The target is ribosomal RNA small subunit methyltransferase D.

Target sequence: MKNQLRIIGGEWKRRQLAFASIEGLRPTPDRVRETLFNWLMWDVQNSKVLDLCAGSGALAFEALTRGAAQVVMIEPNRTQAEFLQQNLELLRVTKAQAQLKVSTAQQALNSLKGQFDLVFLDPPYSLDLWEELSHLSDPLIAENALIYVEADRDLNTLKLPNNWQKIKDTKAGTVRAGLYRKTTA

Starting minibinder: MSENERVKQGVVAALREFVARNPGATEKDIMAEVSRLNRALRRQGAPDDDLSEIPTEGYLRFMAELGRQ

Folding the sequences together gives this model.
Amino acid sequence: MKNQLRIIGGEWKRRQLAFASIEGLRPTPDRVRETLFNWLMWDVQNSKVLDLCAGSGALAFEALTRGAAQVVMIEPNRTQAEFLQQNLELLRVTKAQAQLKVSTAQQALNSLKGQFDLVFLDPPYSLDLWEELSHLSDPLIAENALIYVEADRDLNTLKLPNNWQKIKDTKAGTVRAGLYRKTTA
Amino acid sequence: MSENERVKQGVVAALREFVARNPGATEKDIMAEVSRLNRALRRQGAPDDDLSEIPTEGYLRFMAELGRQ
């Protein structure tokens, strides 16, 4: 049995993509994803995107459909990664447009290079990875880049880097989501 | 004039120049140019209070102007 995610906008609007049914995995609510990409309306095209915990690929594929230049997806679960790879092939996404790293975010971050314009930090809630992954990824994040953070708790408790300034937030049920900008000061 | 209004007017002016230099530009081409302008504005430290709203208002204002031509 397969779960389906719907692409909201861009080139692949209304396409349905399969993803793995994993116990405890809760996808980002559609409304939160819609709100995020409305905030990002003019920021996705030609961006270099890092999806630290890709999951179903809902955020990464939405960035791709809206014209992201490059997306790096990190997903340690092999079954989920197989669905991600199959969806990349289905949509004819080139290796220049997307890179799938089948590993933990901690491991993948050691080998990544460059500066990302847009970062998705949506880790599994029970693993409590926000502090670790935000600080590990920060050196790879460009100045003035945008970072999306999703959690099941008050975002102010996550101990994010001091140079990440929250500029937008929203909530849906127990989900708390924020958009941050990496500042230079 | 507010900083936000100055930025909106700048977007409209830039789009006028873009279309003048690219007479076959489609709506998709214009939207791509807004995205390019937005990235440049953000690198210059433009206000974040209305993240997408300022370039959206500039875009809509320009498209309304264009529709009257």

All structures and effects described here came from computation, and none was measured by experiment.

The first design, Y59F, was predicted to bind far more weakly than the starting sequence. Tyr59, in the binder's third helix, had rested against the target's Trp42, but with phenylalanine there the binder could not be placed reliably. Only a hydroxyl was removed, and it had made no hydrogen bond to the target, so the contacts did not explain the loss.

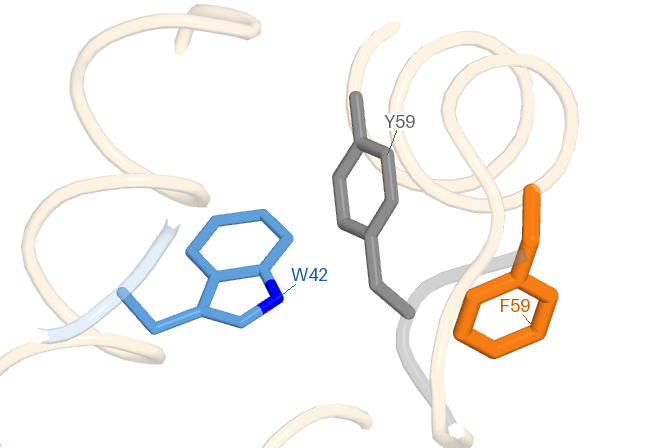
Y59F overlaid on the earlier pose beside the target's Trp42, with the old side chain gray, the new one orange and target residues blue. In every panel, a dashed line is a polar contact in that particular model; the discussion ignores those that don't recur across predictions.

P55A brought a large predicted gain. Both proline and alanine at this third-helix position lay against the target's Trp42. Elsewhere, the binder's Glu53 gained a salt bridge to the target's Lys168, while its Leu51 left the target's Trp39 and Ile167. Alanine restores the backbone NH that proline lacks, which may have let the helix settle more favorably. This design became the incumbent.

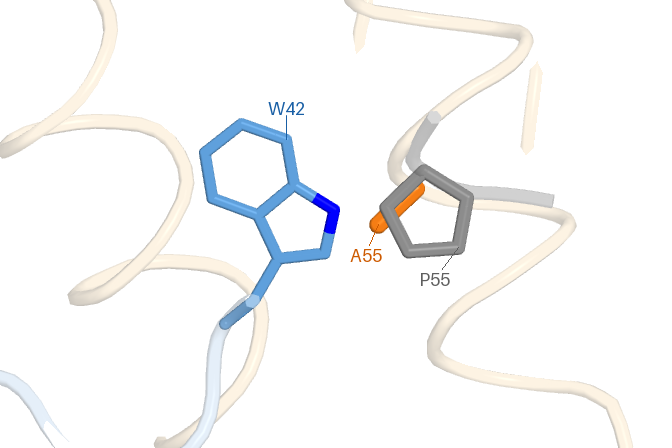
P55A next to the target's Trp42.

M31V/R39S/R42M scored far below the incumbent and gave no dependable model of the complex. In the binder's second helix, Met31 had touched the target's Trp42, Arg39 had hydrogen-bonded to the backbone of Gln45, and Arg42 had formed a salt bridge with Asp43. Methionine cannot make that bridge and serine has little reach, but the loss could not be traced to any one substitution.

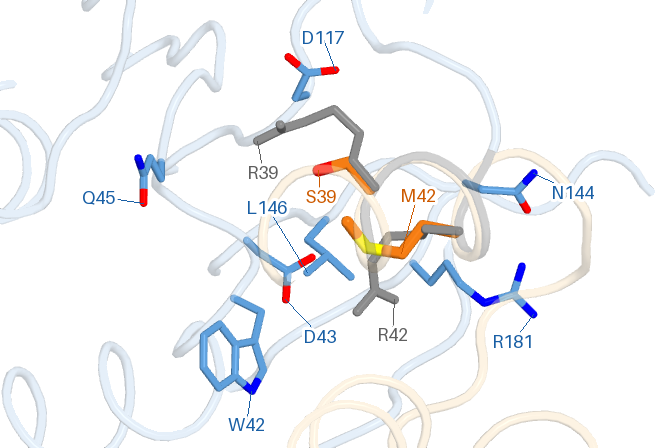
R42M and R39S on the earlier pose, near the target's Asp43, Gln45 and Leu146.

With N38S, the binder was expected to be much weaker. Asn38, in the second helix, had lain against the target's Trp42 and hydrogen-bonded to both its backbone and Asp43. Serine only grazed those residues, and a new contact from the binder's Arg39 to the target's Asn46 did not compensate. Asparagine's amide probably had the length and bonding groups needed to hold this target loop.

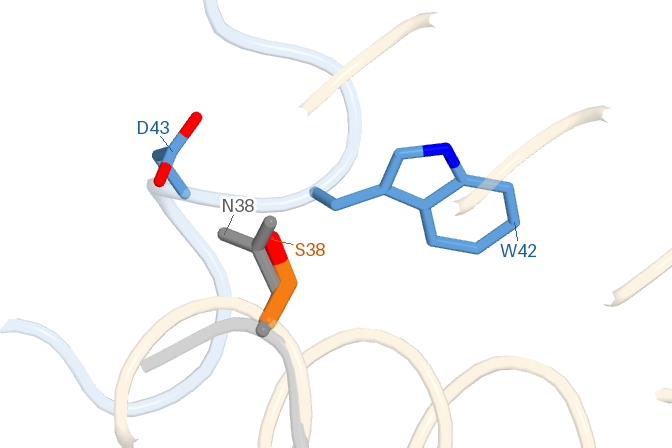
N38S with the target's Trp42 and Asp43.

M31R/A40E/A55P was predicted to weaken binding greatly, and its placement was uncertain. The binder's Met31 and Ala55 had both leaned on the target's Trp42, whereas Ala40 had no consistent partner. Restoring proline undid the earlier favorable substitution, and a charge at position 31 may have suited the ring less well, though their effects could not be separated.

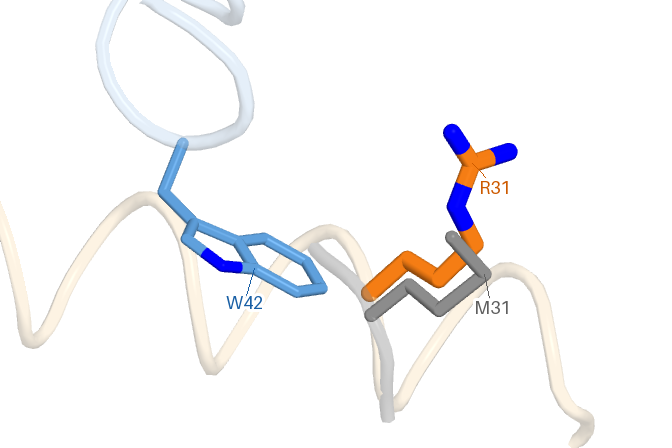
M31R on the earlier pose, beside the target's Trp42.

For R42D, the predicted loss was large. The binder's Arg42 had paired with the target's Asp43 and lain against Leu146, and no reliable arrangement emerged without it. Aspartate is short and negative, so it probably turned an attraction into a repulsion while also giving up the packing.

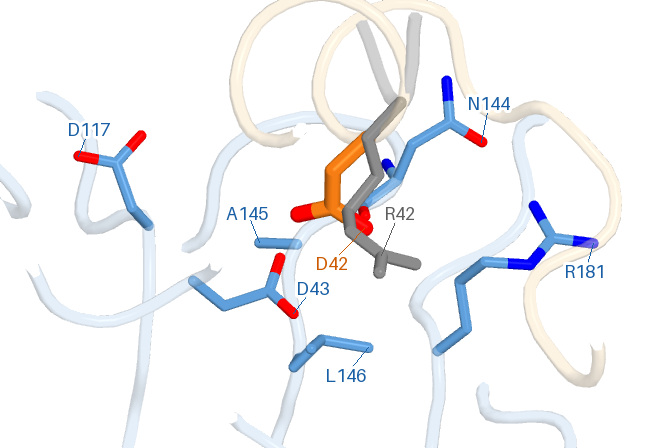
R42D on the earlier pose, among the target's Asp43, Leu146 and Arg181.

V34W/R39Y/S52I fell far below the incumbent, with no trustworthy bound structure. The binder's Val34 had sat against the target's Trp42, Arg39 had reached Gln45 and Ser47, and Ser52 in the third helix had only skimmed the surface. Tryptophan in valine's place may have crowded the interface, and tyrosine may have missed arginine's hydrogen bond, but neither was tested alone.

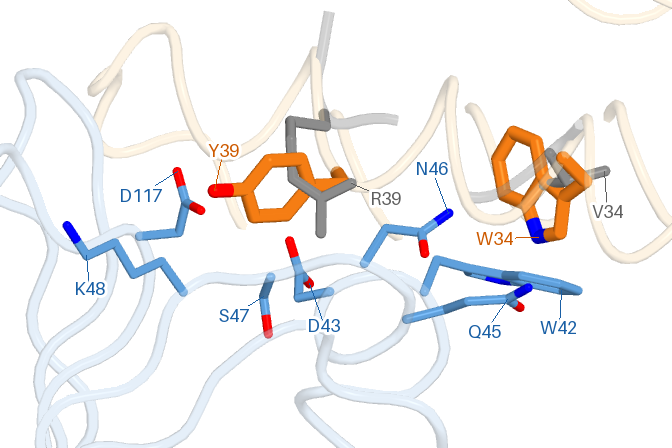
R39Y and V34W on the earlier pose, near the target's Trp42, Gln45 and Ser47.

M31F/D50V/Y59F was predicted to bind more tightly. Like their predecessors, the binder's Phe31 and Phe59 both met the target's Trp42, plausibly giving it a good aromatic surround. In the binder's loop, Asp50 had brushed the target's Lys168, whereas valine had no lasting contact. The binder's Asp49 and Glu53 also lost their bonds to Lys168, while its Ala32 gained the target's Gln45 and its Arg42 drew near the like-charged Arg181.

No single substitution could take the credit. Y59F had fared badly alone in the starting sequence, so its effect apparently depended on the surrounding residues. All three were carried forward in the new incumbent.

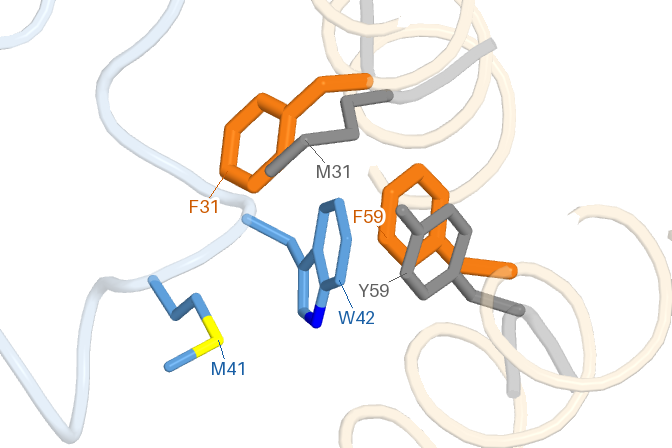
M31F and Y59F with the target's Met41 and Trp42.

A large predicted loss followed F31Y/S52A. The binder's Tyr31 kept phenylalanine's contact with the target's Trp42 and added a hydrogen bond to the backbone of Met41. Ala52, like serine before it, scarcely reached Trp42. These contacts offered no clear explanation, but they showed that an extra hydrogen bond need not improve a design.

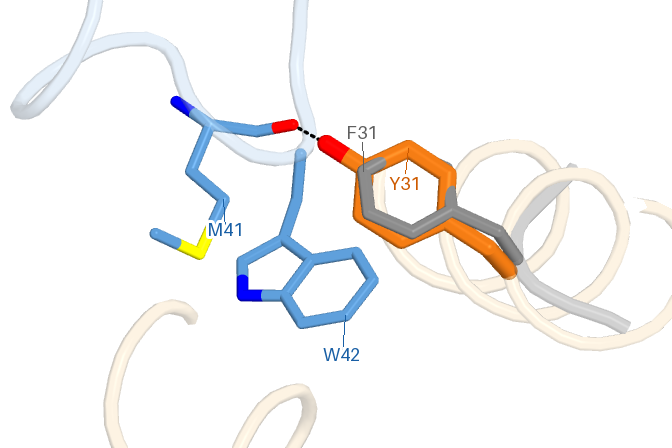
F31Y beside the target's Met41 and Trp42.

A32K/R42H/S52D was expected to be a far weaker binder, and its position on the target was unresolved. The binder's Ala32 had touched the target's Gln45, Ser52 had been marginal, and Arg42 had bridged to Asp43 while lying against Asn144 and Leu146. Histidine, shorter and mostly neutral, may have been a poor stand-in for arginine, although the new charges at positions 32 and 52 could also have mattered.

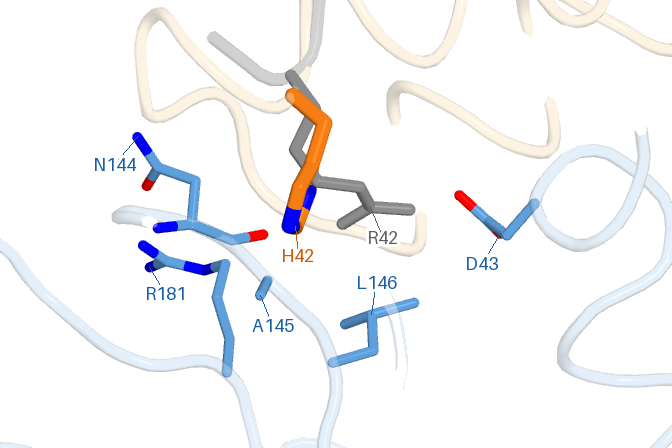
R42H on the earlier pose, near the target's Asp43, Asn144 and Leu146.

S35W was predicted to weaken binding sharply. Ser35, in the binder's second helix, had fitted against the target's Gln45, and with tryptophan no convincing complex was found. The likeliest reading was that the helix ran too close to the target loop to admit such a large ring.

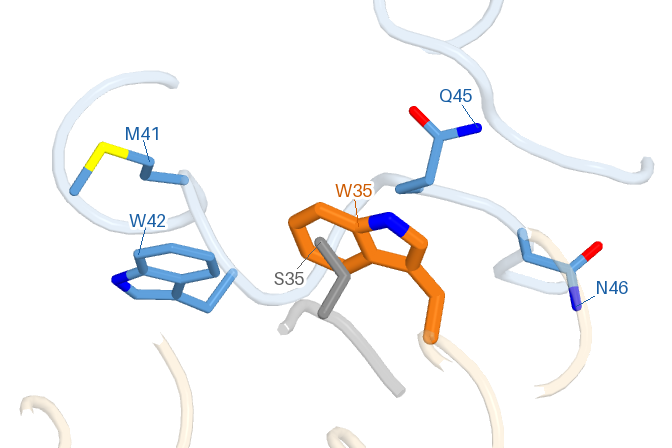
S35W on the earlier pose, by the target's Trp42, Gln45 and Asn46.

S35G/R43K/A55D also scored far below the incumbent and could not be positioned with confidence. The binder's Ser35 had met the target's Gln45, Ala55 had met Trp42, and Arg43 had only just reached Asp117 and Asn144. Glycine removes a side chain and loosens helices, while aspartate would press a charge against the tryptophan. Either could have contributed.

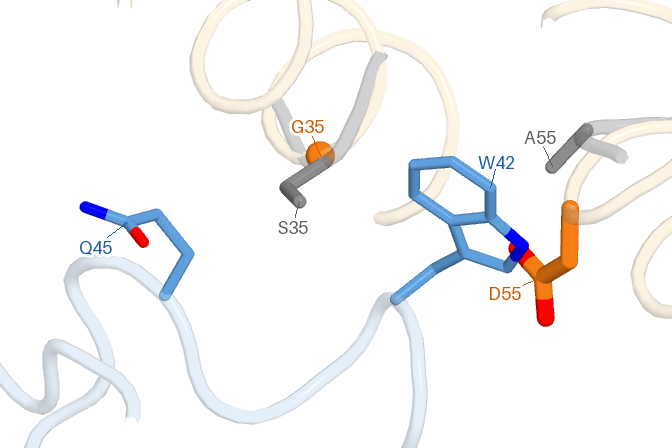
A55D and S35G on the earlier pose, with the target's Trp42 and Gln45.

Q9E/A46V gave a predicted gain. Neither position 9, in the binder's first helix, nor position 46, in a loop, contacted the target consistently before or after. The contacts therefore gave no reason, though an indirect effect on the binder's shape or charge was possible. This design took over as the incumbent.

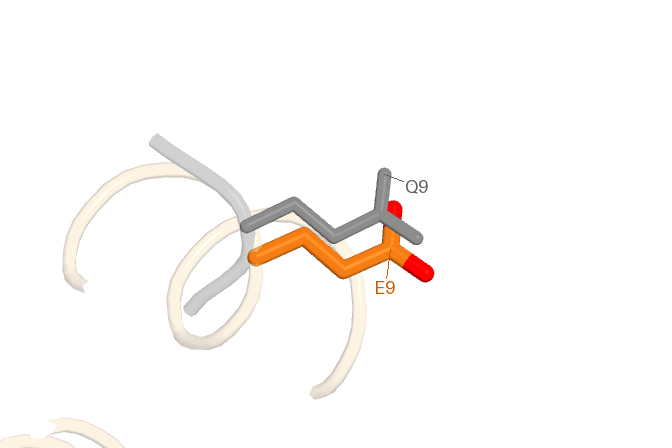
Q9E, with no target residue near enough to be drawn.

F31Y/R42A/D48F was predicted to bind more weakly. The binder's Tyr31 again hydrogen-bonded to the backbone of the target's Met41, while Ala42 lost arginine's salt bridge to Asp43 and most of its packing. In the binder's loop, Asp48 had paired with the target's Arg181; phenylalanine instead spread over Trp39, Leu146, Ile167, Lys168 and Leu179. The binder's Asp49 also gained a salt bridge to Lys168. These additions may have offset only part of the cost of the lost charge pairs.

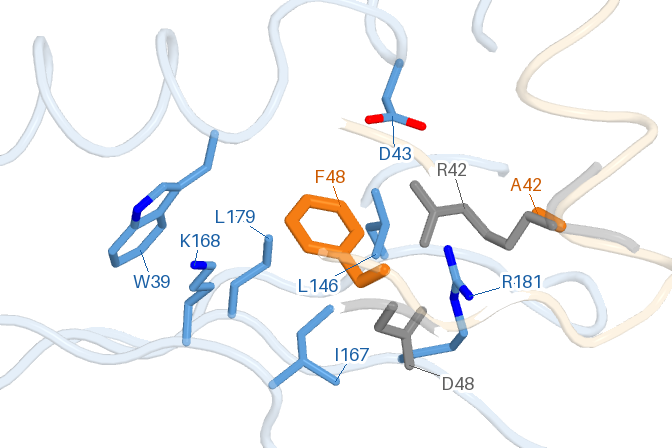
D48F and R42A among the target's Trp39, Asp43, Leu146, Ile167 and Arg181.

V34S/R42A/F59Y produced a large predicted loss and no reliable complex. The binder's Val34 and Phe59 had both lain against the target's Trp42, and Arg42 had paired with Asp43. Making the tryptophan's surroundings more polar while removing that salt bridge probably disturbed neighboring anchors at once, though the share of each substitution was unknown.

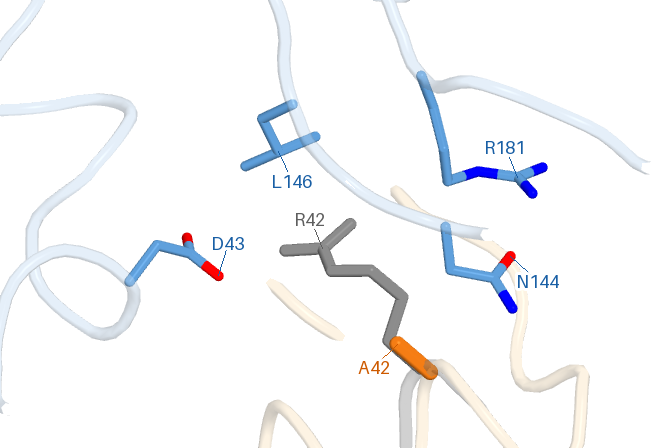
R42A on the earlier pose, near the target's Asp43, Asn144, Leu146 and Arg181.

The best design overall carried Q9E/M31F/A46V/D50V/P55A/Y59F. It had a confidently modelled interface and was predicted to bind far more tightly than the starting minibinder.

Final sequence: MSENERVKEGVVAALREFVARNPGATEKDIFAEVSRLNRALRRQGVPDDVLSEIATEGFLRFMAELGRQ

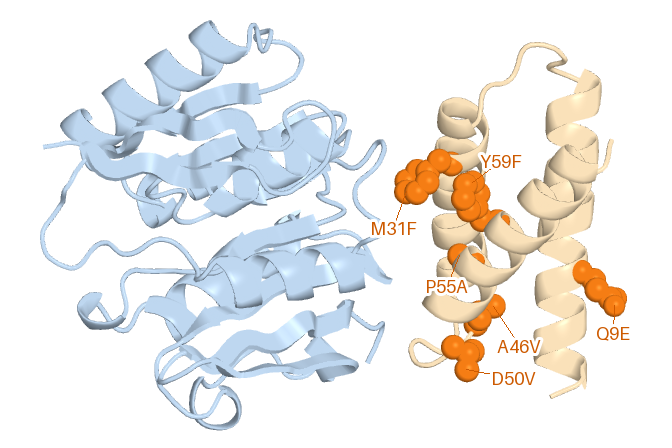
The final complex, with the target pale blue, the binder pale orange and side chains that differ from the start as orange spheres.

The predictions favored a binder built around the target's Trp42. The binder's Phe31, Val34, Ala55 and Phe59 supplied nonpolar surface for it, and Thr56 added a hydrogen bond. Alanine clearly outdid proline at position 55, whereas the phenylalanines were supported only in combination.

Along the target loop from Trp42 to Gln45, the predictions favored the binder's Asn38 for its amide hydrogen bonds, Arg39 for reaching the backbone, and small residues at positions 32 and 35. Beyond that, the binder's Arg42 paired with the target's Asp43, and its Asp48 with the target's Arg181. Every design that replaced Arg42 scored lower, although only aspartate was tried alone.

The clearest things to avoid were a shortened side chain at binder position 38, a bulky one at 35 and a negative charge at 42. Designs with tyrosine at 31, or with charges introduced against the target's Trp42, also had predicted losses, but always alongside other substitutions.